# A helical minibinder against a DUF2336 protein

The target is a DUF2336 domain-containing protein from Pseudomonadota, and the sequence shown may be just one domain of it. Its site is mostly helical, with aliphatic and aromatic side chains among charged ones.

Target sequence: MTQTDKIKQVSAEILTLCESPNTALQAIHKIIGAGGAGELSWQVVYQRVMADQDVQGAYYLATFAQKIDDLPFDARPLIDMVMAHGDDALKNALLDKLPKQAKEQLSKSDAK

The binder has 77 residues and meets the site with two helices and their connecting loop.

Starting sequence: SREEIDKKIDELADRIIRRTRNTRRTWKRLAKKIEKSKTKGAKEALILFAAIFLKKQMKKILKDLEELEELLEKKEQ

In silico complex, binder last:
């Protein structure tokens, strides 16, 4: 592949990303419009997940706290909710994504 | 040297292609998870993550494209 062909491929990949029919964007627009949440924020989602005892929502928020810095909530109550109420598959999925330090803290709590 | 510029252009183009493909693939996966989620909190968490993910990836692609443009101009000199 020539360098010229590779540069053309860069352009083609970017155009595909920008022009691709994107059911994700359509789905997000529909959910935001239908949801009626005037302000969708991390804090609003956190409060909803905790109030509803939404174990699946807690899993996602705890997982995203590992990937995004400076989120405005403490992940520990979310982790505790998943470990207390999640099925084995969900608990194992969470443990696979937690850093070693977080797993060690959970082990110390269990030892009591 | 021209050989160093050519090597950098090739490496940068490969990185842009790879990141763009991975961005599209991940975006499609997140869309499916959002559609399949049964709780409002799970959907909303996924929506916020998907927006941040796309923004972050587009910024990285833009930065690499700017560098690529600079290298291509330098090569023409």
């Amino acid at each position: 592949m020539t360098q010229t062909d590779k540069i053309k491929q860069v352009s083609a990949e970017i155009l595909t990303l920008c022009e691709s029919p994107n059911t994700a964007l359509q789905a997000i627009h529909k959910i935001i419009g239908a949801g009626g949440a005037g302000e969708l924020s991390w804090q609003v989602v956190y409060q909803r997940v905790m109030a509803d005892q939404d174990v699946q929502g807690a899993y996602y928020l705890a997982t995203f706290a590992q990937k995004i810095d400076d989120l405005p909530f403490d992940a520990r109550p979310l982790i505790d909710m998943v470990m207390a109420h999640g099925d084995d598959a969900l608990k194992n999925a969470l443990l696979d994504k937690l850093p070693k330090q977080a797993k060690e803290q959970l082990s110390k709590s269990d030892a009591k | 040297s021209r050989e160093e510029i050519d090597k950098k252009i090739d490496e940068l183009a490969d990185r842009i292609i790879r990141r763009t493909r991975n961005t599209r693939r991940t975006w499609k996966r997140l869309a499916k998870k959002i559609e399949k989620s049964k709780t409002k909190g799970a959907k909303e968490a996924l929506i916020l993550f998907a927006a941040i993910f796309l923004k972050k990836q587009m910024k990285k692609i833009l930065k690499d494209l700017e560098e690529l443009e600079e290298l291509l101009e330098k090569k023409e000199q």

All structures and binding outcomes here are computational estimates, and none has been measured. Each design is made from, and compared with, the current lead, meaning the best design so far. Mutations are always in the binder, and target residues are identified as such.

## Helix 2 and the surface around target W42 and F64

The first design combines E35→D and L48→Q. Binder E35, in helix 1, has no steady target contact, while L48, in helix 2, lies against target L40, S41, W42 and V45. Predicted binding is impaired. Q48 keeps only target W42, which suggests that a polar amide replaces leucine poorly on this largely nonpolar patch, although E35→D may contribute.

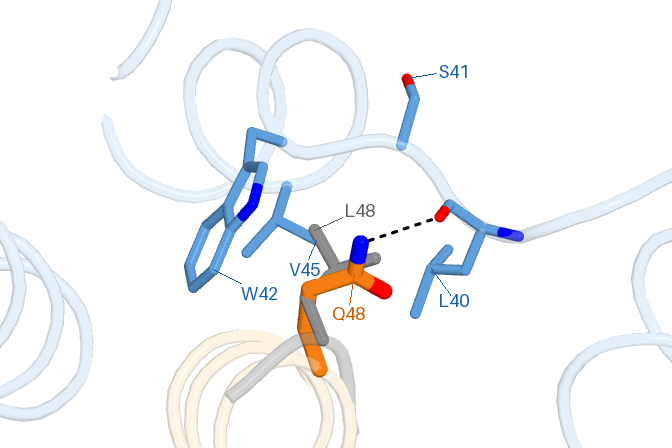
Binder L48→Q, with the old side chain in gray, the new one in orange and target L40, S41, W42 and V45 in blue. These views use one predicted model apiece and draw its polar contacts as dashes; a bond that most other predictions lack is treated as absent in the text.

One turn along helix 2, I52→F replaces an isoleucine that touches target W42 and I68. Introducing it increases predicted affinity, and this design becomes the current lead. F52 rests on target I68 alone, and binder D6 gains a backbone hydrogen bond with target Q3. The broad ring may cover the nonpolar surface better, but the contacts offer no clear explanation.

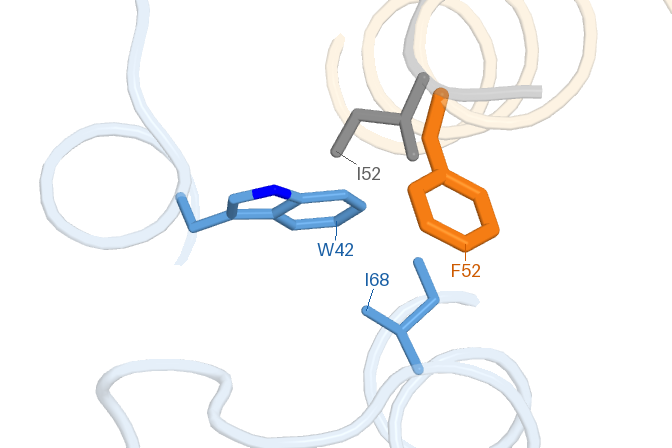
Binder I52→F beside target W42 and I68.

I9→D and F49→T alter both helices, where I9 touches target Q3 and F49 lies against target F64, K67 and I68. The variant is predicted to bind far more loosely. D9 hydrogen-bonds to target Q3, while T49 reaches only target F64. Threonine is probably too short to span the ring's patch, though the two mutations are not tested separately.

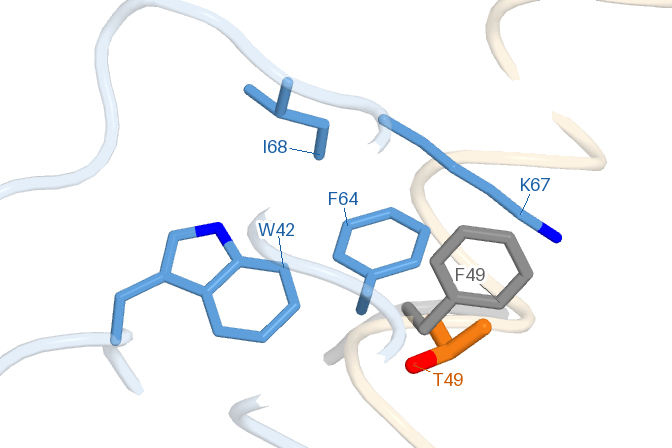
Binder F49→T beside target W42, F64, K67 and I68.

## The surfaces around target L25, Y60 and F64

W27→K replaces a helix 1 tryptophan that covers target A24, L25 and I28. Modelled binding trails that of the current lead by a wide margin. K27 hydrogen-bonds to the backbone of target L17 and touches target P21 and L25. With the neighboring binder residues as they are, this apparently cannot compensate for the lost ring.

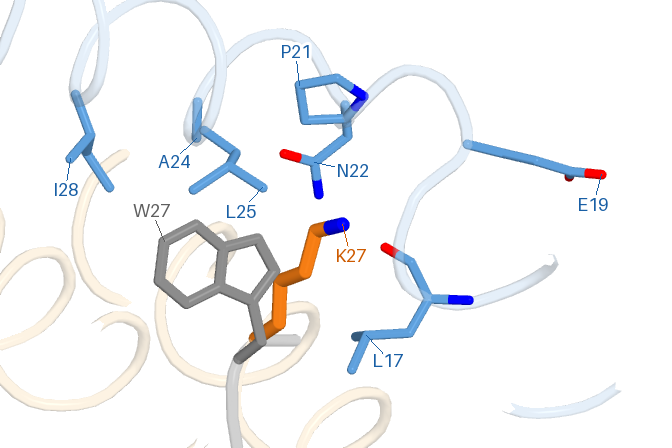
Binder W27→K among target L17, P21, A24, L25 and I28.

Near the start of helix 2, A42→N enlarges an alanine that sits against target Q56 and Y60. Predicted affinity declines sharply. N42 keeps those neighbors and makes a backbone hydrogen bond with target D54, but binder G41 loses its own bond to that residue, and binder E44 loses its packing against target R48. The larger, polar side chain may disturb a close fit.

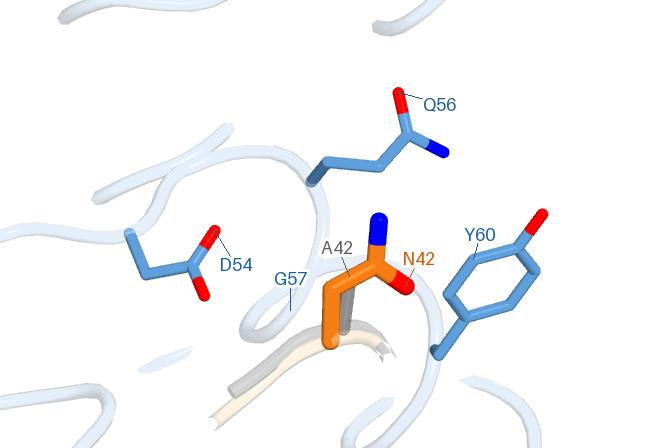
Binder A42→N beside target D54, Q56, G57 and Y60.

I9→E and F49→Y change the isoleucine next to target Q3 and the ring on target F64, K67 and I68. The complex is computed to hold about as tightly as that of the current lead. E9 only grazes target Q3, while Y49 preserves the phenylalanine's partners. This suggests that an aromatic ring at position 49 matters more than isoleucine at position 9.

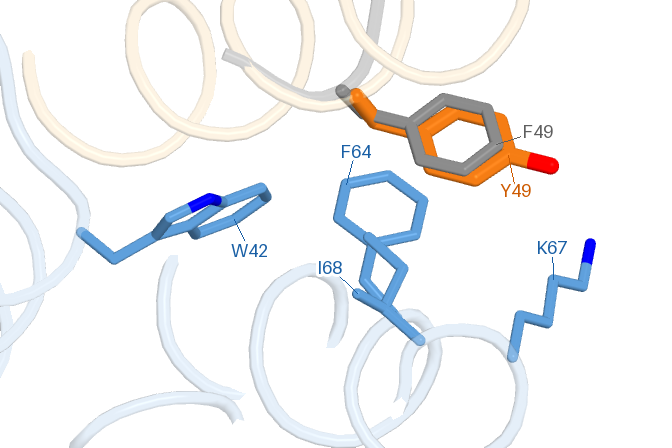
Binder F49→Y beside target W42, F64, K67 and I68.

## The loop and its flanks at target D54

K33→L changes a helix 1 lysine that brushes target Y60, and the accompanying T39→Y changes a loop threonine that touches and hydrogen-bonds to target D54. Predicted binding is severely impaired. L33 has no steady partner, and Y39 leans on target Q56 instead. Losing the threonine's short hydrogen-bonding reach is a plausible cause, though K33→L cannot be excluded.

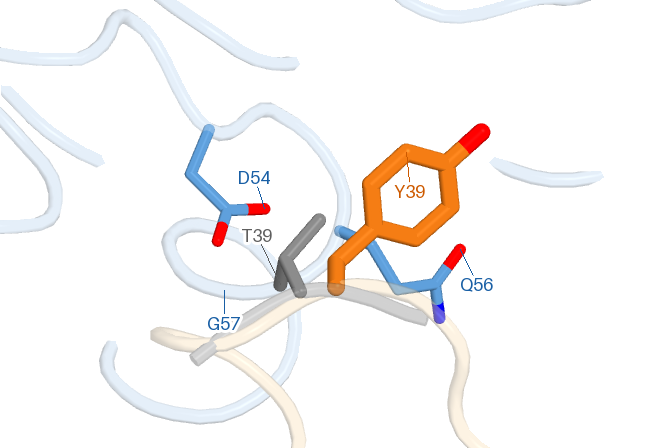
Binder T39→Y beside target D54, Q56 and G57.

A31→Y and G41→W add bulk on either side of the loop. In the current lead, A31 has no lasting target contact, and G41 makes a backbone hydrogen bond with target D54. Introducing the pair greatly decreases predicted affinity. Y31 reaches target N22, while W41 keeps the backbone bond, touches target R48, V49, D52 and D54, and hydrogen-bonds to target D52. However, binder W27 loses target L25 and binder K40 loses target R48. One or both rings may gain contacts by displacing the surrounding interface.

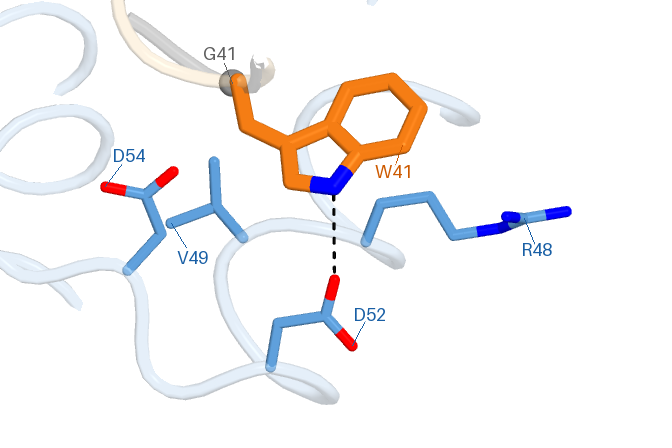
Binder G41→W among target R48, V49, D52 and D54.

## Along helix 1

K7→R exchanges one positive side chain for another at a position with no steady target contact. The variant is predicted to bind much like the current lead. R7 also finds no partner, consistent with a position outside the interface.

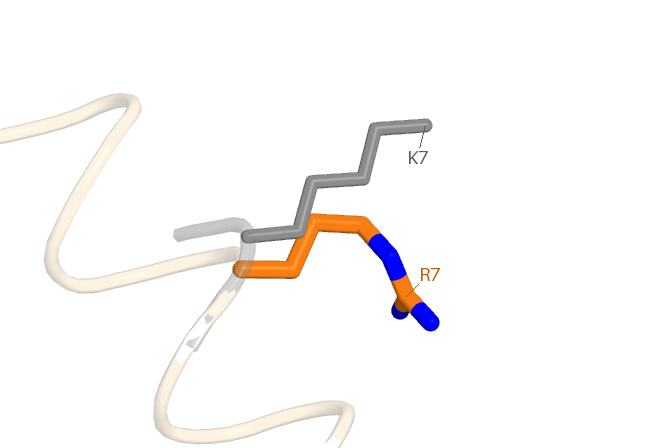
Binder K7→R, with no target residue near enough to draw.

K28→M replaces another lysine lacking a regular partner on the target. Computed binding resembles that of the current lead. M28 merely skims target S20, so it probably buries little of its nonpolar surface.

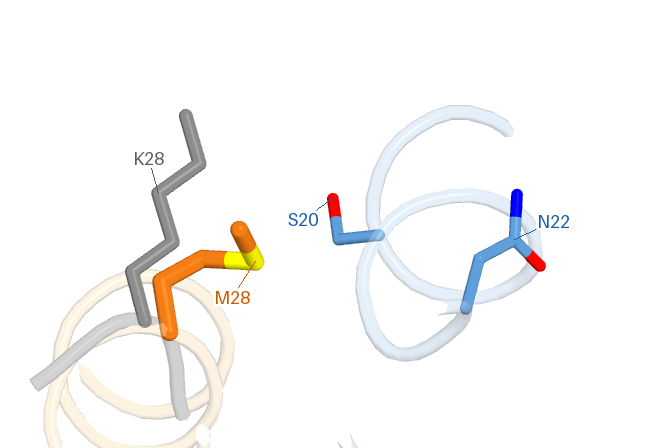
Binder K28→M near target S20 and N22.

I16→L moves the branch point of a side chain resting on target V10. Predicted affinity holds steady. L16 keeps that contact, and although binder A13 loses target K6 and binder L68 loses target I7, either isomer seems adequate.

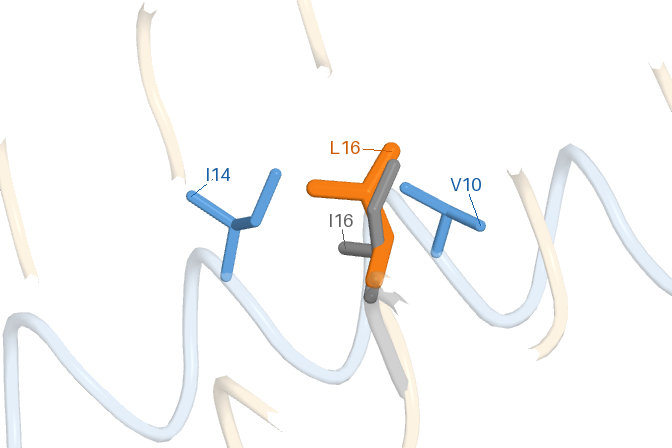
Binder I16→L beside target V10 and I14.

I16→V shortens the same isoleucine on target V10. This complex is expected to be about as tight as that of the current lead. V16 makes only glancing contact with target V10 and I14, so close packing here appears to contribute little.

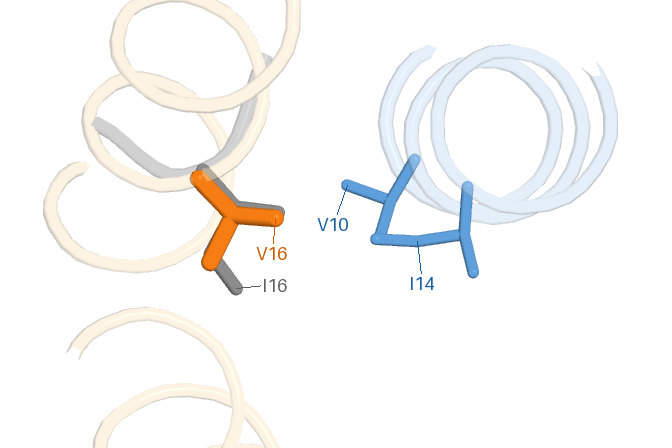
Binder I16→V beside target V10 and I14.

A31→I enlarges an alanine that has no steady contact in the current lead. Predicted binding is essentially unchanged. Binder I31 meets target A24 while binder W27 loses target L25, and the gain and loss may cancel.

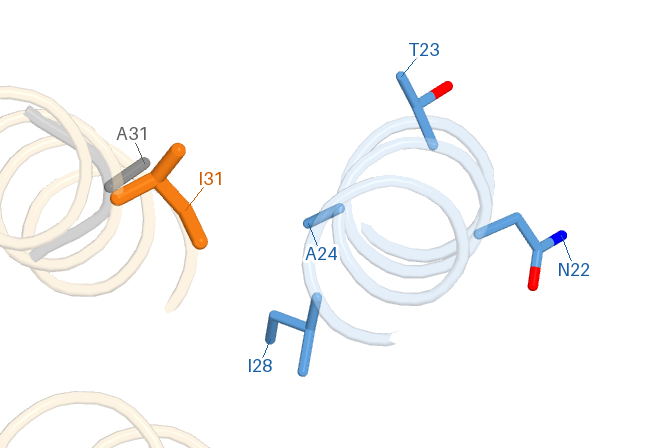
Binder A31→I near target N22, T23, A24 and I28.

W27→K and K28→M together replace the tryptophan on target A24, L25 and I28 and the unengaged lysine beside it. Introducing both increases predicted affinity, and this design, which retains F52, becomes the current lead. K27 now hydrogen-bonds to target H29 and to the backbone of target L17 and E19. Binder K27, M28 and A31 all touch target L25, while binder A50 gains target I28 and binder L48 gains target I31.

Alone, W27→K is strongly disfavored and K28→M is neutral, so the predicted benefit belongs to the combination. Methionine probably restores some of the nonpolar cover that tryptophan supplied, letting lysine settle among its hydrogen-bond acceptors.

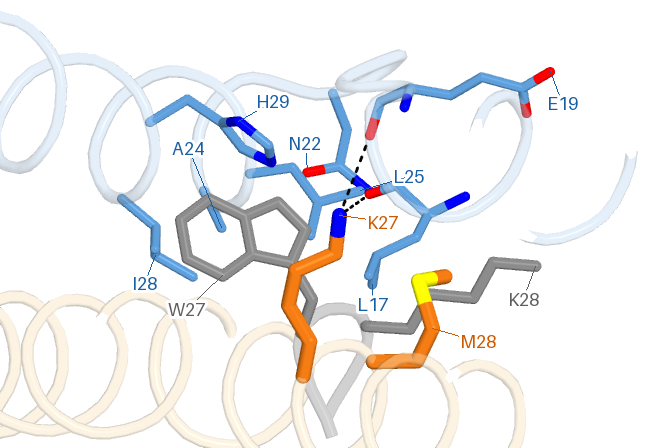
Binder W27→K and K28→M among target L17, E19, A24, L25, I28 and H29.

## Along helix 2

L62→D puts a negative charge in place of a leucine with no steady target contact. The variant is predicted to bind far more loosely than the current lead. D62 has no target partner either, so direct contacts do not explain the result. Elsewhere, binder K40 and E44 lose their packing against target R48, and binder L48 loses target I31. Aspartate is a poor helix former and may unsettle the binder's own fold.

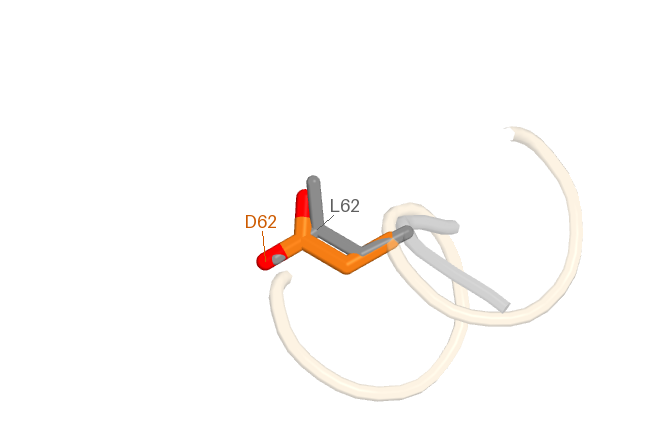
Binder L62→D, with no target residue near enough to draw.

I9→Q and F49→M replace the isoleucine against target Q3 and the phenylalanine against target F64, K67 and I68. Modelled binding trails that of the current lead. Q9 only brushes target Q3 and I7. M49 keeps target F64 and I68 but misses target K67, and binder L46 loses target F64. A flexible chain may cover this patch less well than a flat ring, although I9→Q could share responsibility.

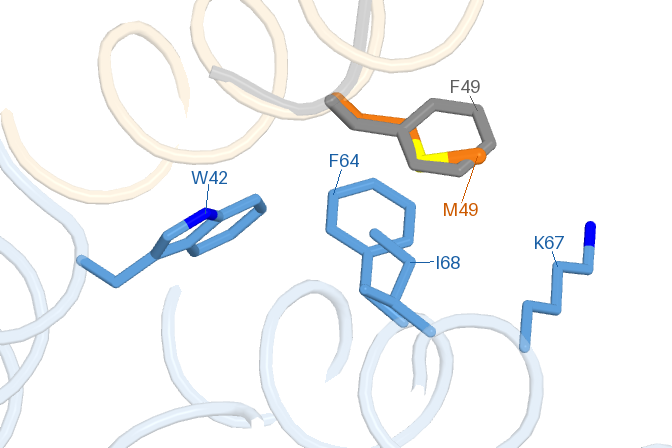
Binder F49→M beside target W42, F64, K67 and I68.

## The whole interface

The best design carries W27→K, K28→M and I52→F. It is predicted to bind far better than the starting design, and its interface is modelled with confidence.

Final sequence: SREEIDKKIDELADRIIRRTRNTRRTKMRLAKKIEKSKTKGAKEALILFAAFFLKKQMKKILKDLEELEELLEKKEQ

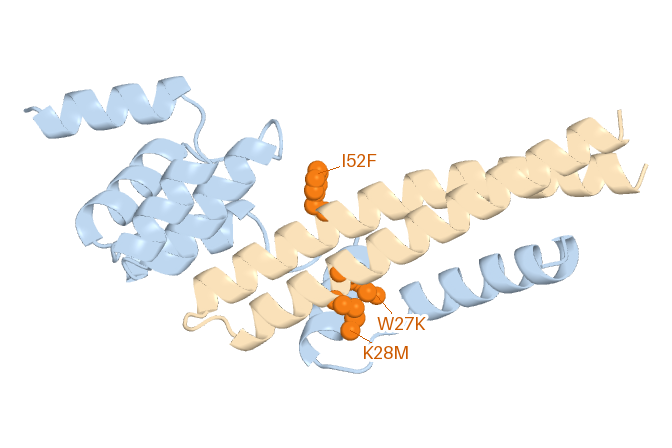
The final complex, with the target in pale blue, the binder in pale orange and the mutated side chains K27, M28 and F52 as orange spheres.

The predictions favor a nonpolar face on helix 2, with leucine at 48 against target W42 and V45, an aromatic ring at 49 across target F64, K67 and I68, and phenylalanine at 52. Near the loop they favor compact residues, namely T39 and G41 hydrogen-bonded to target D54, and A42 against target Y60. Of these preferences, only those at 42 and 52 rest on single mutations.

On helix 1, they favor lysine at 27 together with methionine at 28, combining hydrogen bonds with cover for target L25. Binder D10 and D14 form salt bridges with target K6, binder R21 with target E13, and binder E44, on helix 2, with target R48, though none is tested by mutation. Binder positions 7 and 16 tolerate conservative changes.

The predictions argue against lysine at 27 on its own, asparagine at 42 and aspartate at 62, even though position 62 makes no steady target contact. Less certainly, because the evidence comes from paired mutations, they also disfavor bulky rings at 39 or 41, a polar residue at 48 and loss of the ring at 49.